Interviewer: The target is cytochrome c from Burkholderia territorii, and the sequence shown may be only one domain of it.
Target sequence: MRASATRLLHRALMAAAASCAIGVPAHADGVTDTTLARQHWVLNCMGCHTATGDGIPGKVPPLANSLGYFTHLPAGREYVMRVPGASNSALSDQDLADVLNWVLTTMNRDALPHDFKPYTADEIAAHRRPAFSDVATVRARLVRELHERGIDGVSERY
Starting binder, a minibinder of 68 residues: QSLDKLYFKLMGIFRKFAKKALNDFQKFIKKNDDGDDDDDDKNEKIEKLLDILIKAMELFRIIFFLLQ

Predicted structure:
């Protein structure tokens, strides 16, 4: 009885802390202002990837519960920065880092590696360009590589 | 004639509208700031406008694809 109540309280405290950490500080997540990042999402990403980030089947890949798996691979982390929608956007390097970190931390919590490092403006500046000309082929190769590592949360077809 | 191209063209128009609405709303908040609002209060007001814009786009997408 005592041990169960103590564990329930501890689990409630850890769950509350995790929820607060996920939804709150821009500096903790590498995003300087979560409201500004969400604004960038609405203006630059949502029109193609939809409000939930689920994409459009057969046409636009999902971001929610999908994009974060790519960050398990160094080449996947680069892929995220070099997709045409990110690479060719009018967003500054800092604003692109902020919106990518926002998508990853809000829509990909379970997909991210435990040691995920947020993107920085400097990393974006160094790697953002050129955009991939055949991004679907790059994505498919990365999905196969993820499957070889036992990460099965993404599929080549969408 | 691709419905995908029409959809994405209409999303471009929505994006321009949303950008103007956000800019005008931020100017309104700044003009009416009497100095005692904090950043969290201003962010909450912007978040409410973002919620409206997101729901408007969701409704448009649903209606657009229903009419096919």
């Amino acid at each position: 009885m005592r041990a169960s109540a103590t564990r329930l309280l501890h689990r409630a405290l850890m769950a509350a802390a995790a929820s607060c950490a996920i939804g709150v500080p821009a500096h903790a997540d590498g995003v300087t202002d979560t409201t500004l990042a969400r604004q960038h999402w609405v203006l630059n990403c949502m029109g193609c990837h939809t409000a939930t980030g689920d994409g459009i089947p057969g046409k636009v890949p999902p971001l929610a519960n999908s994009l974060g798996y790519f960050t398990h691979l160094p080449a996947g982390r680069e892929y995220v920065m070099r997709v045409p929608g990110a690479s060719n956007s009018a967003l500054s390097d800092q604003d692109l880092a902020d919106v990518l970190n926002w998508v990853l931390t809000t829509m990909n919590r379970d997909a991210l590696p435990h040691d995920f490092k947020p993107y920085t403006a400097d990393e974006i500046a160094a790697h953002r360009r050129p955009a991939f000309s055949d991004v679907a082929t790059v994505r498919a190769r990365l999905v196969r590589e993820l499957h070889e590592r036992g990460i099965d949360g993404v599929s080549e077809r969408y | 004639q691709s419905l995908d191209k029409l959809y994405f063209k209409l999303m471009g128009i929505f994006r321009k509208f949303a950008k103007k609405a956000l800019n005008d709303f931020q100017k309104f908040i700044k003009k009416n700031d009497d100095g005692d609002d904090d950043d969290d209060d201003k962010n909450e007001k912007i978040e409410k406008l973002l919620d409206i814009l997101i729901k408007a786009m969701e409704l448009f997408r649903i209606i657009f694809f229903l009419l096919q």
Every structure and every outcome discussed here is computed, and no experiment has yet tested any of them. The first mutation is Asn43→Tyr in the binder. What is Asn43 doing before the change?

Designer: It sits in the binder's helix 2 and packs against the target's Thr35. With tyrosine there, the design ranks worse, so the starting binder remains the working design. The model gives no reliable placement for Tyr43, so its new contacts can't be read. One possible reason is size: tyrosine is much bulkier than asparagine.

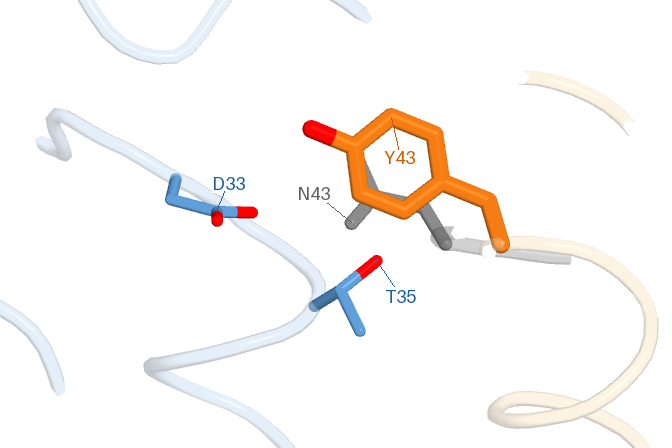
Close-up of Asn43→Tyr near the target's Asp33 and Thr35, with the old side chain gray, the new one orange and the target blue; the variant is laid onto the earlier design's pose. The close-ups each come from a single predicted structure, whose polar contacts are dashed; only those that persist from model to model count as bonds in the text.

Interviewer: The second round stays in helix 2, with Glu47→Ala. What does the glutamate offer?

Designer: Three things: a hydrogen bond to the target's Thr35, packing against that same residue, and a salt bridge with the target's Arg38. The alanine version scores below the working design, which stays as it was. The variant's pose is too uncertain to list contacts, but alanine has neither the charge nor the polar group to replace what glutamate does, and that probably accounts for the drop.

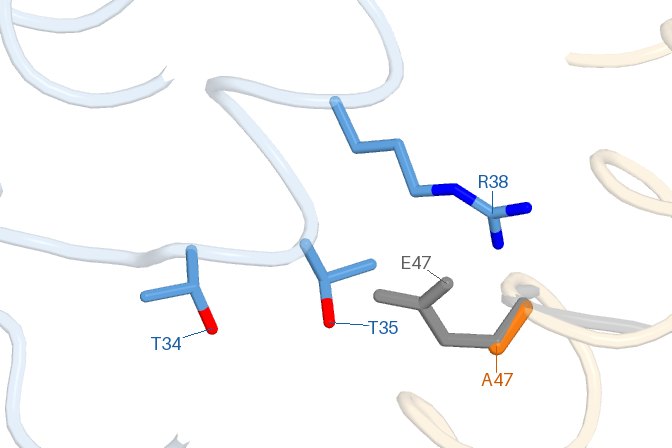
Close-up of Glu47→Ala near the target's Thr34, Thr35 and Arg38, with the variant laid onto the earlier design's pose.

Interviewer: Next come three mutations at once, all in helix 2: Asp51→Asn + Ile54→Lys + Arg61→Tyr. What are the original residues touching?

Designer: Asp51 forms a salt bridge with the target's Arg38, Ile54 packs on Val42 and Met46, and Arg61 packs on Thr50. Together, the replacements are expected to reduce affinity, and the working design is kept. No trustworthy pose comes with the prediction. Asparagine can't keep a salt bridge, and lysine puts a charge beside two greasy target residues, so either may contribute. This round alone can't divide the blame among the three.

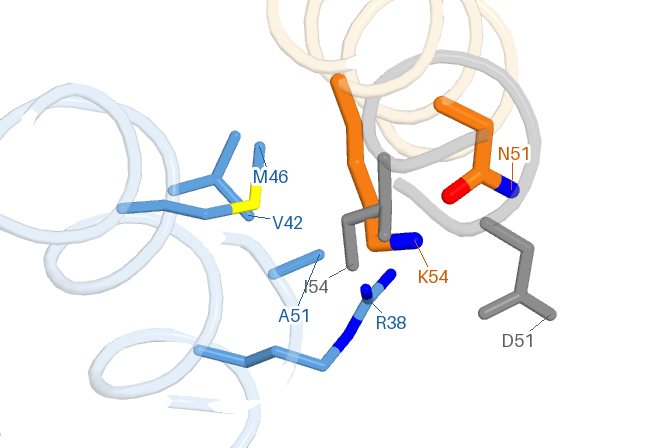
Close-up of Ile54→Lys and Asp51→Asn near the target's Arg38, Val42, Met46 and Ala51.

Interviewer: Over to helix 1 of the binder, and Leu22→Asn.

Designer: Leu22 packs against the target's Gln39 and Leu43. Swapping it for asparagine sends predicted affinity down sharply, so this mutation is dropped. The new side chain's position is not predicted with confidence. The likely problem is polarity: asparagine is a poor substitute for a greasy side chain next to Leu43.

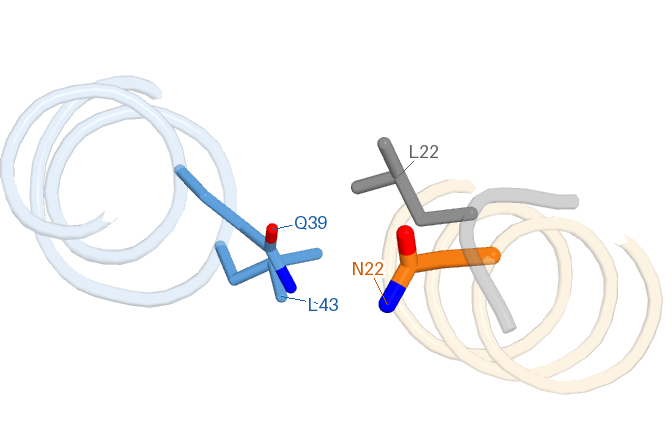
Close-up of Leu22→Asn near the target's Gln39 and Leu43, with the variant laid onto the earlier design's pose.

Interviewer: Then a charge reversal, Asp39→Lys, in helix 2. Does Asp39 have a partner on the target?

Designer: No, it makes no steady contact there. With lysine in its place, the design comes out ahead in the prediction and becomes the new working design. Lys39 now forms a salt bridge with the target's Asp33. Opposite charges attract, whereas the original aspartate carried the same charge as Asp33, so the gain makes sense as an electrostatic one.

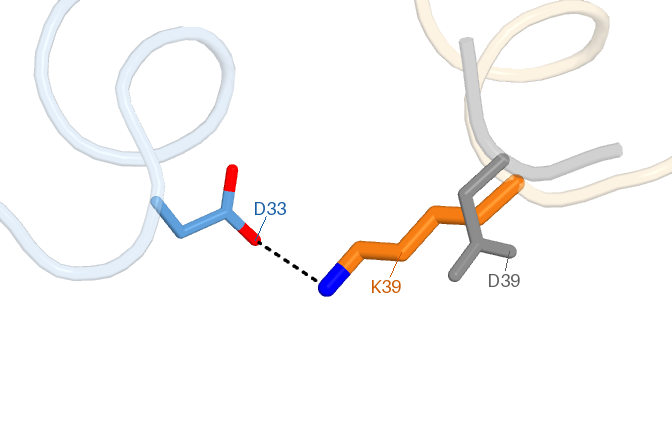
Close-up of Asp39→Lys near the target's Asp33.

Interviewer: With Lys39 in place, position 54 comes up again, this time as Ile54→Val. That is a small change. What is at stake?

Designer: Ile54's packing against the target's Val42 and Met46. Valine is just as greasy but slightly smaller. The variant ranks better than the working design and replaces it. Curiously, Val54 is seen packing only on Met46, so the contact list doesn't explain the improvement. What can be said is that the position still holds a greasy side chain.

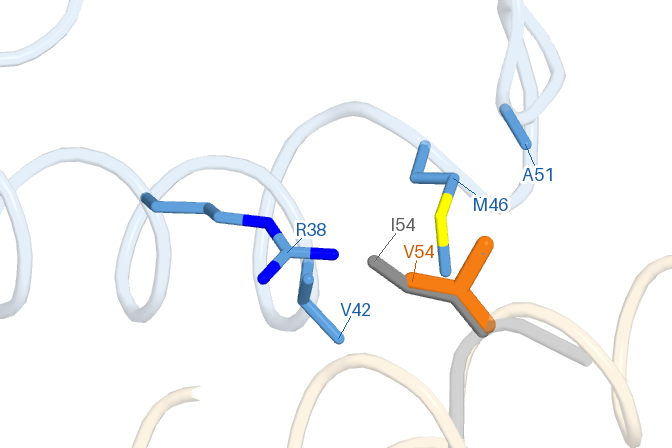
Close-up of Ile54→Val near the target's Arg38, Val42, Met46 and Ala51.

Interviewer: Now the start of helix 1, with Asp4→Arg. Which target residue does Asp4 meet?

Designer: Lys59. Asp4 packs on it and forms a salt bridge with it. The arginine version scores below the working design and isn't carried forward. Arg4 still packs on Lys59 and picks up a hydrogen bond to the backbone of the target's Pro57, but the salt bridge is gone. Two positive charges now sit close together, and the new hydrogen bond apparently doesn't make up for that.

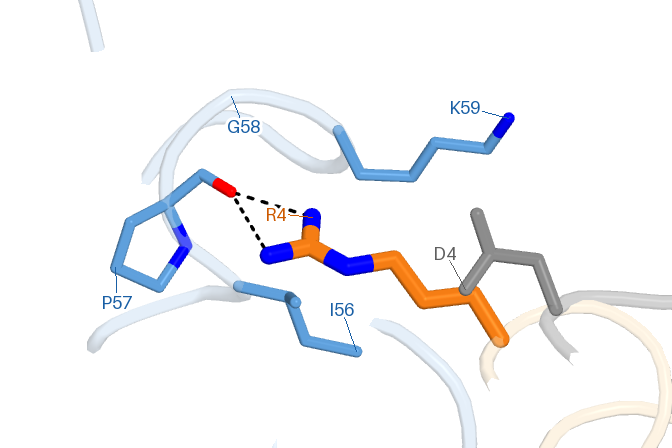
Close-up of Asp4→Arg near the target's Ile56, Pro57, Gly58 and Lys59.

Interviewer: Arg61→Met is next, far along helix 2. Arg61 was one of three residues changed together earlier. What does it do on its own?

Designer: It packs on the target's Thr50. Changed alone to methionine, it leaves predicted affinity about where it was, so the working design is unchanged. Met61 keeps the Thr50 contact. Elsewhere, the binder's Tyr7 gains packing on Ile56 and Phe14 on Met46, while Glu58 loses a hydrogen bond to the backbone of Ala51. It seems that packing on Thr50 doesn't depend on arginine's charge.

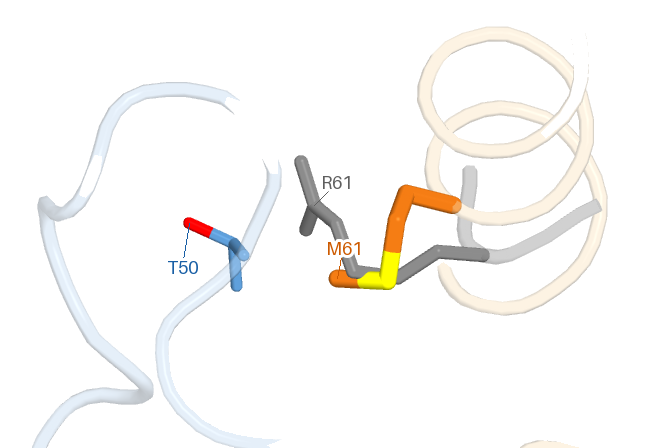
Close-up of Arg61→Met near the target's Thr50.

Interviewer: Another triple follows: Asp4→Tyr + Leu22→Phe + Glu58→Ile.

Designer: Asp4 has its salt bridge and packing with Lys59, and Leu22 packs on Gln39 and Leu43. Glu58, in helix 2, packs on the target's Ala51 and hydrogen-bonds to its backbone. The combination ranks far worse, and the working design stands. There is no dependable pose to inspect. Tyrosine and isoleucine both remove a negative charge, which costs the Lys59 salt bridge at least, but the three effects can't be separated here.

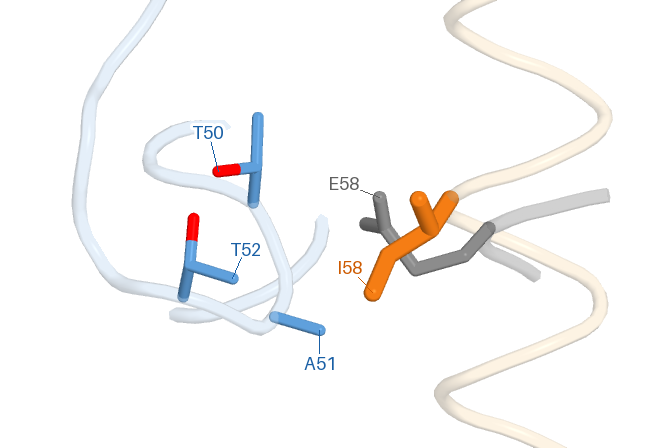
Close-up of Glu58→Ile near the target's Thr50, Ala51 and Thr52, with the variant laid onto the earlier design's pose.

Interviewer: And a third set of three: Phe14→Ala + Arg15→Gln in helix 1, with Met57→Leu in helix 2. What do those residues contribute?

Designer: Phe14 has no steady target contact, Arg15 packs on Leu43, and Met57 packs on Met46. The triple is expected to enhance affinity, and all three mutations join the working design. Gln15 now hydrogen-bonds to the backbone of the target's Val42 and Leu43, while Leu57 keeps the packing on Met46. Ala14 still touches nothing steadily. Val54 also gains packing on Val42, and Glu58 on Met46. The new hydrogen bonds are a plausible source of the gain, but no single mutation can be given the credit.

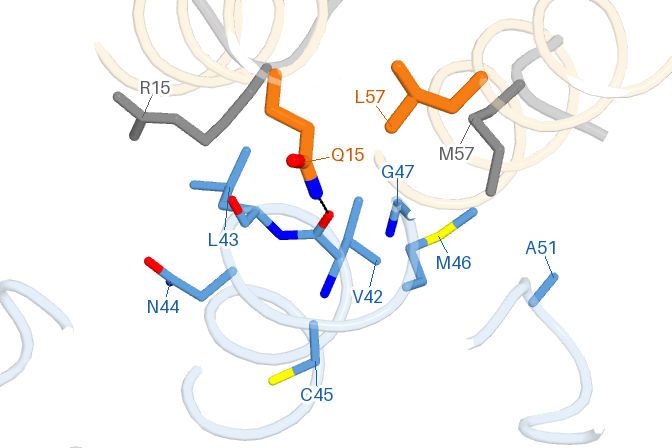
Close-up of Arg15→Gln and Met57→Leu near the target's Val42, Leu43, Asn44, Cys45, Met46, Gly47 and Ala51.

Interviewer: The next mutation is Asn23→Asp in helix 1, which adds a negative charge. Is anything nearby on the target?

Designer: Nothing that Asn23 contacts steadily. The variant scores level with the working design, which is kept. Asp23 makes no steady contact either, so a neutral result fits.

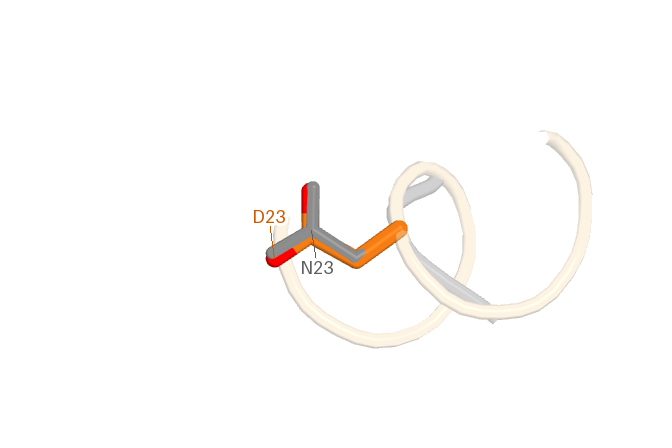
Close-up of Asn23→Asp, with no target residue close enough to be drawn.

Interviewer: Back to position 43, now as Asn43→Thr. Threonine is small and still polar.

Designer: Asn43 is still packing on the target's Thr35 before the change. With threonine, the design comes out behind in the prediction, and the mutation is set aside. Thr43 hydrogen-bonds to the backbone of Thr32 instead, and the whole pose shifts. Lys39 loses its salt bridge with Asp33 and packs on Gly30 and Val31, while the binder's Lys42 packs on Gly30. Losing that charge pair may be part of the cost.

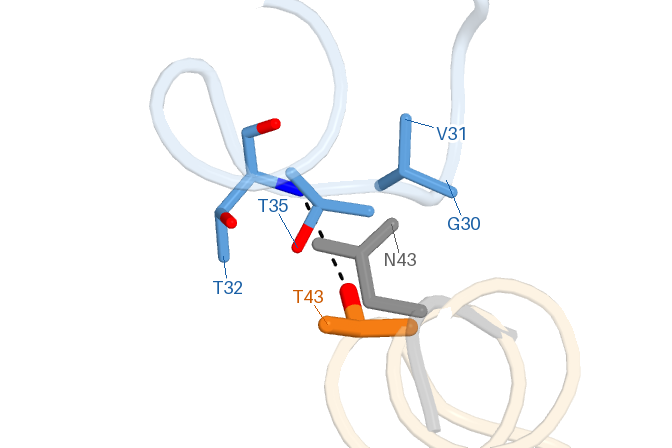
Close-up of Asn43→Thr near the target's Gly30, Val31, Thr32 and Thr35, with the old binder laid onto the new pose.

Interviewer: Ile62→Lys, in helix 2, trades a greasy residue for a charged one. What does Ile62 touch?

Designer: No target residue steadily. Predicted affinity barely moves, so the working design stays put. Lys62 makes no steady contact with the target either, which is consistent with the flat result.

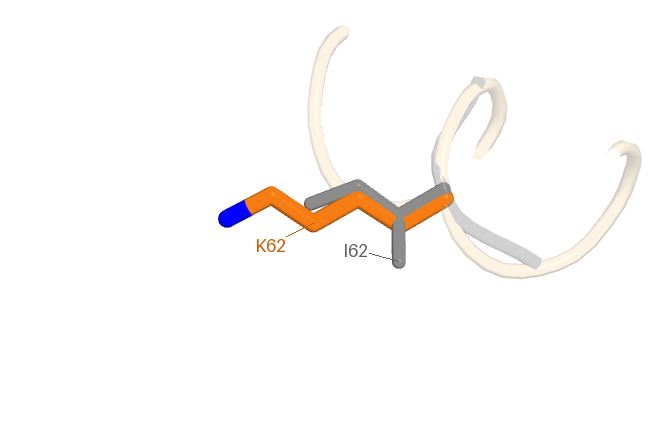
Close-up of Ile62→Lys, with no target residue close enough to be drawn.

Interviewer: A similar swap comes at a contacting position: Leu57→Lys.

Designer: Leu57, which arrived with the triple, packs on the target's Met46. The lysine variant scores far below the working design and goes no further. Lys57 still packs on Met46 and even gains a hydrogen bond to the backbone of Val42. Meanwhile, Gln15 loses its own hydrogen bond to that backbone, and Glu58 no longer packs on Met46. A charged side chain is probably a poor match for greasy Met46.

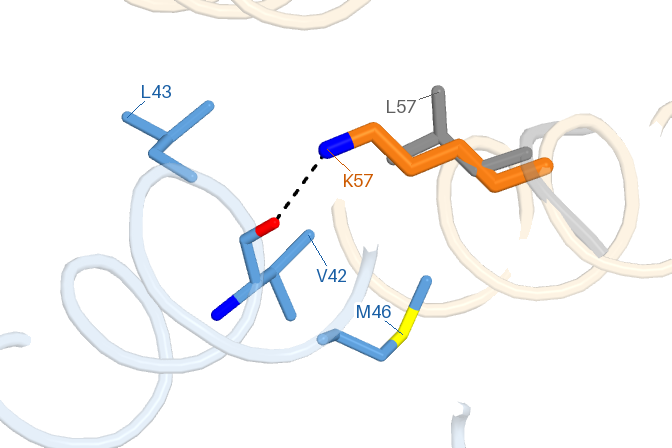
Close-up of Leu57→Lys near the target's Val42, Leu43 and Met46.

Interviewer: Glu58 was changed earlier only in company. Now it is mutated alone, Glu58→Tyr.

Designer: Glu58 packs on the target's Met46 and Ala51 and hydrogen-bonds to the backbone of Ala51. Replacing it with tyrosine is expected to reduce affinity severely, and glutamate is retained. The model can't place the new residue with confidence. Tyrosine is larger and lacks the negative charge, and either difference could matter.

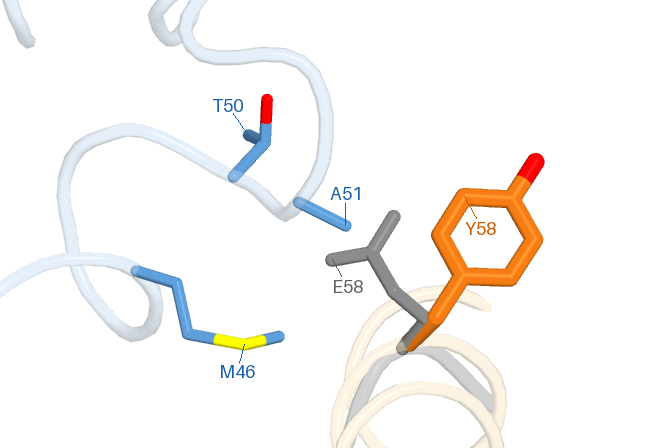
Close-up of Glu58→Tyr near the target's Met46, Thr50 and Ala51, with the variant laid onto the earlier design's pose.

Interviewer: Another combination: Tyr7→Phe in helix 1, with Asn43→Met + Glu47→Arg in helix 2.

Designer: Tyr7 hydrogen-bonds to the backbone of the target's Gly47. Asn43 packs on Thr35, and Glu47 has its Thr35 contacts and the salt bridge with Arg38. Changed together, they make the design rank far worse, so none is adopted. The pose shifts. Phe7 packs on Cys48 and Ile56, and Met43 stays on Thr35, but Arg47 has only a marginal contact with Arg38. Gln15 loses both backbone hydrogen bonds, and Leu22 its packing on Leu43. Arginine facing arginine is the clearest suspect, though the round doesn't isolate it.

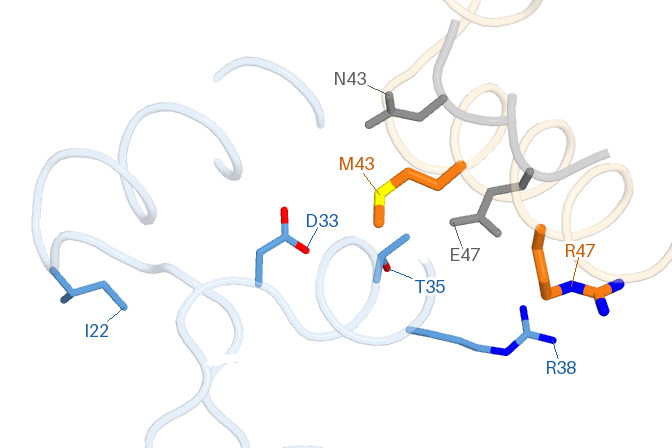
Close-up of Glu47→Arg and Asn43→Met near the target's Ile22, Asp33, Thr35 and Arg38.

Interviewer: Leu50→Glu would put another negative charge near Arg38. What does Leu50 do now?

Designer: It packs on the target's Arg38, Gln39 and Val42. With glutamate, predicted affinity falls steeply, and leucine stays. Glu50 does form a salt bridge with Arg38, plus a hydrogen bond and packing with Gln39. But the pose shifts, the Val42 packing disappears, Gln15 loses its hydrogen bond to Val42's backbone, Leu22 comes off Leu43, and Gln26 loses its hydrogen bond to Gln39. The new charge pair seems not to repay the lost greasy contact.

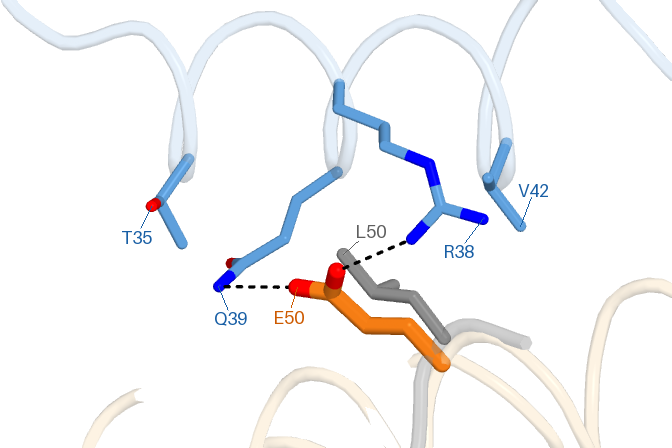
Close-up of Leu50→Glu near the target's Thr35, Arg38, Gln39 and Val42.

Interviewer: And Phe65→Glu, near the end of helix 2?

Designer: Phe65 has no steady contact with the target. Even so, the glutamate variant ranks worse than the working design and is rejected. Glu65 makes no steady contact either, so the interface doesn't explain the loss.

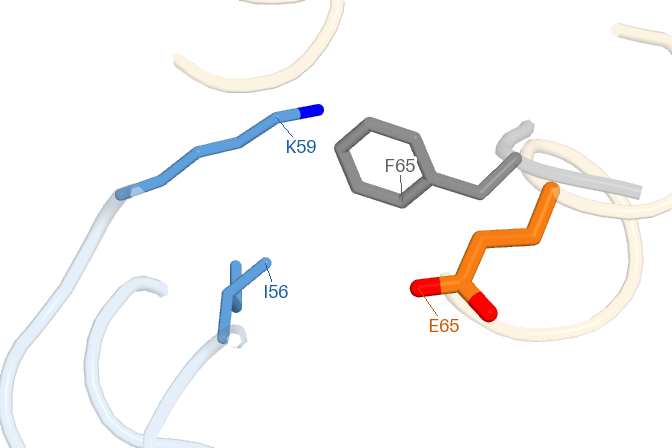
Close-up of Phe65→Glu near the target's Ile56 and Lys59.

Interviewer: Where does that leave the working design?

Designer: It is the version with Asp39→Lys, Ile54→Val, Phe14→Ala, Arg15→Gln and Met57→Leu. It is the best of the run, and it ranks far better than the starting binder in the prediction.
Final binder: QSLDKLYFKLMGIAQKFAKKALNDFQKFIKKNDDGDDDKDDKNEKIEKLLDILVKALELFRIIFFLLQ

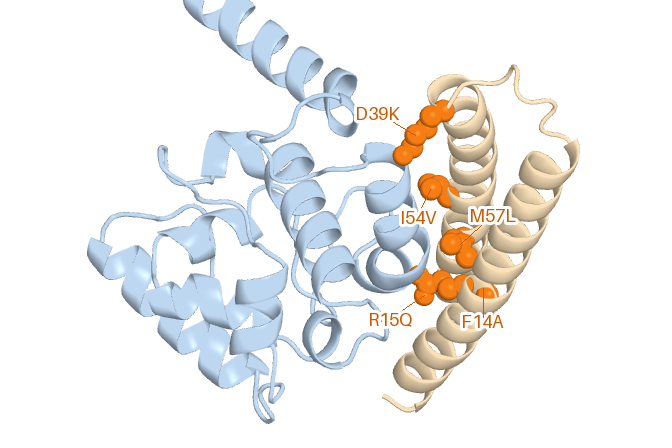
The whole final complex, with the target pale blue, the binder pale orange and the side chains that differ from the start shown as orange spheres.

Interviewer: So what does this target want from a binder?

Designer: The predictions favor a greasy strip flanked by well-matched charges. Leu22, Leu50, Val54 and Leu57 cover the target's Leu43, Val42 and Met46. Polar or charged replacements at 22, 50 and 57 each cost a great deal when made alone; at 54, lysine was tried only within a losing triple, while valine ranked above isoleucine.

Around that strip, charge should oppose charge. Lys39 suits the target's Asp33, Asp4 suits Lys59, and Glu47 suits Arg38. Asp51 also pairs with Arg38, though its value was never isolated. Glu58 looks important beside Met46 and Ala51, since tyrosine alone did badly there and isoleucine did so in company.

Asn43 is worth keeping: tyrosine and threonine each ranked worse, and methionine was in a losing group, though no single property explains all three. Gln15's backbone hydrogen bonds look useful, but that mutation came with two others.

Positions 23, 61 and 62 tolerated the single changes tried, so they offer some freedom. Position 65 is a warning that a residue can matter without touching the target. The main things to avoid are like charges facing each other, and giving up greasy packing for a new salt bridge or hydrogen bond: in these predictions, an added polar contact often failed to pay for what was lost.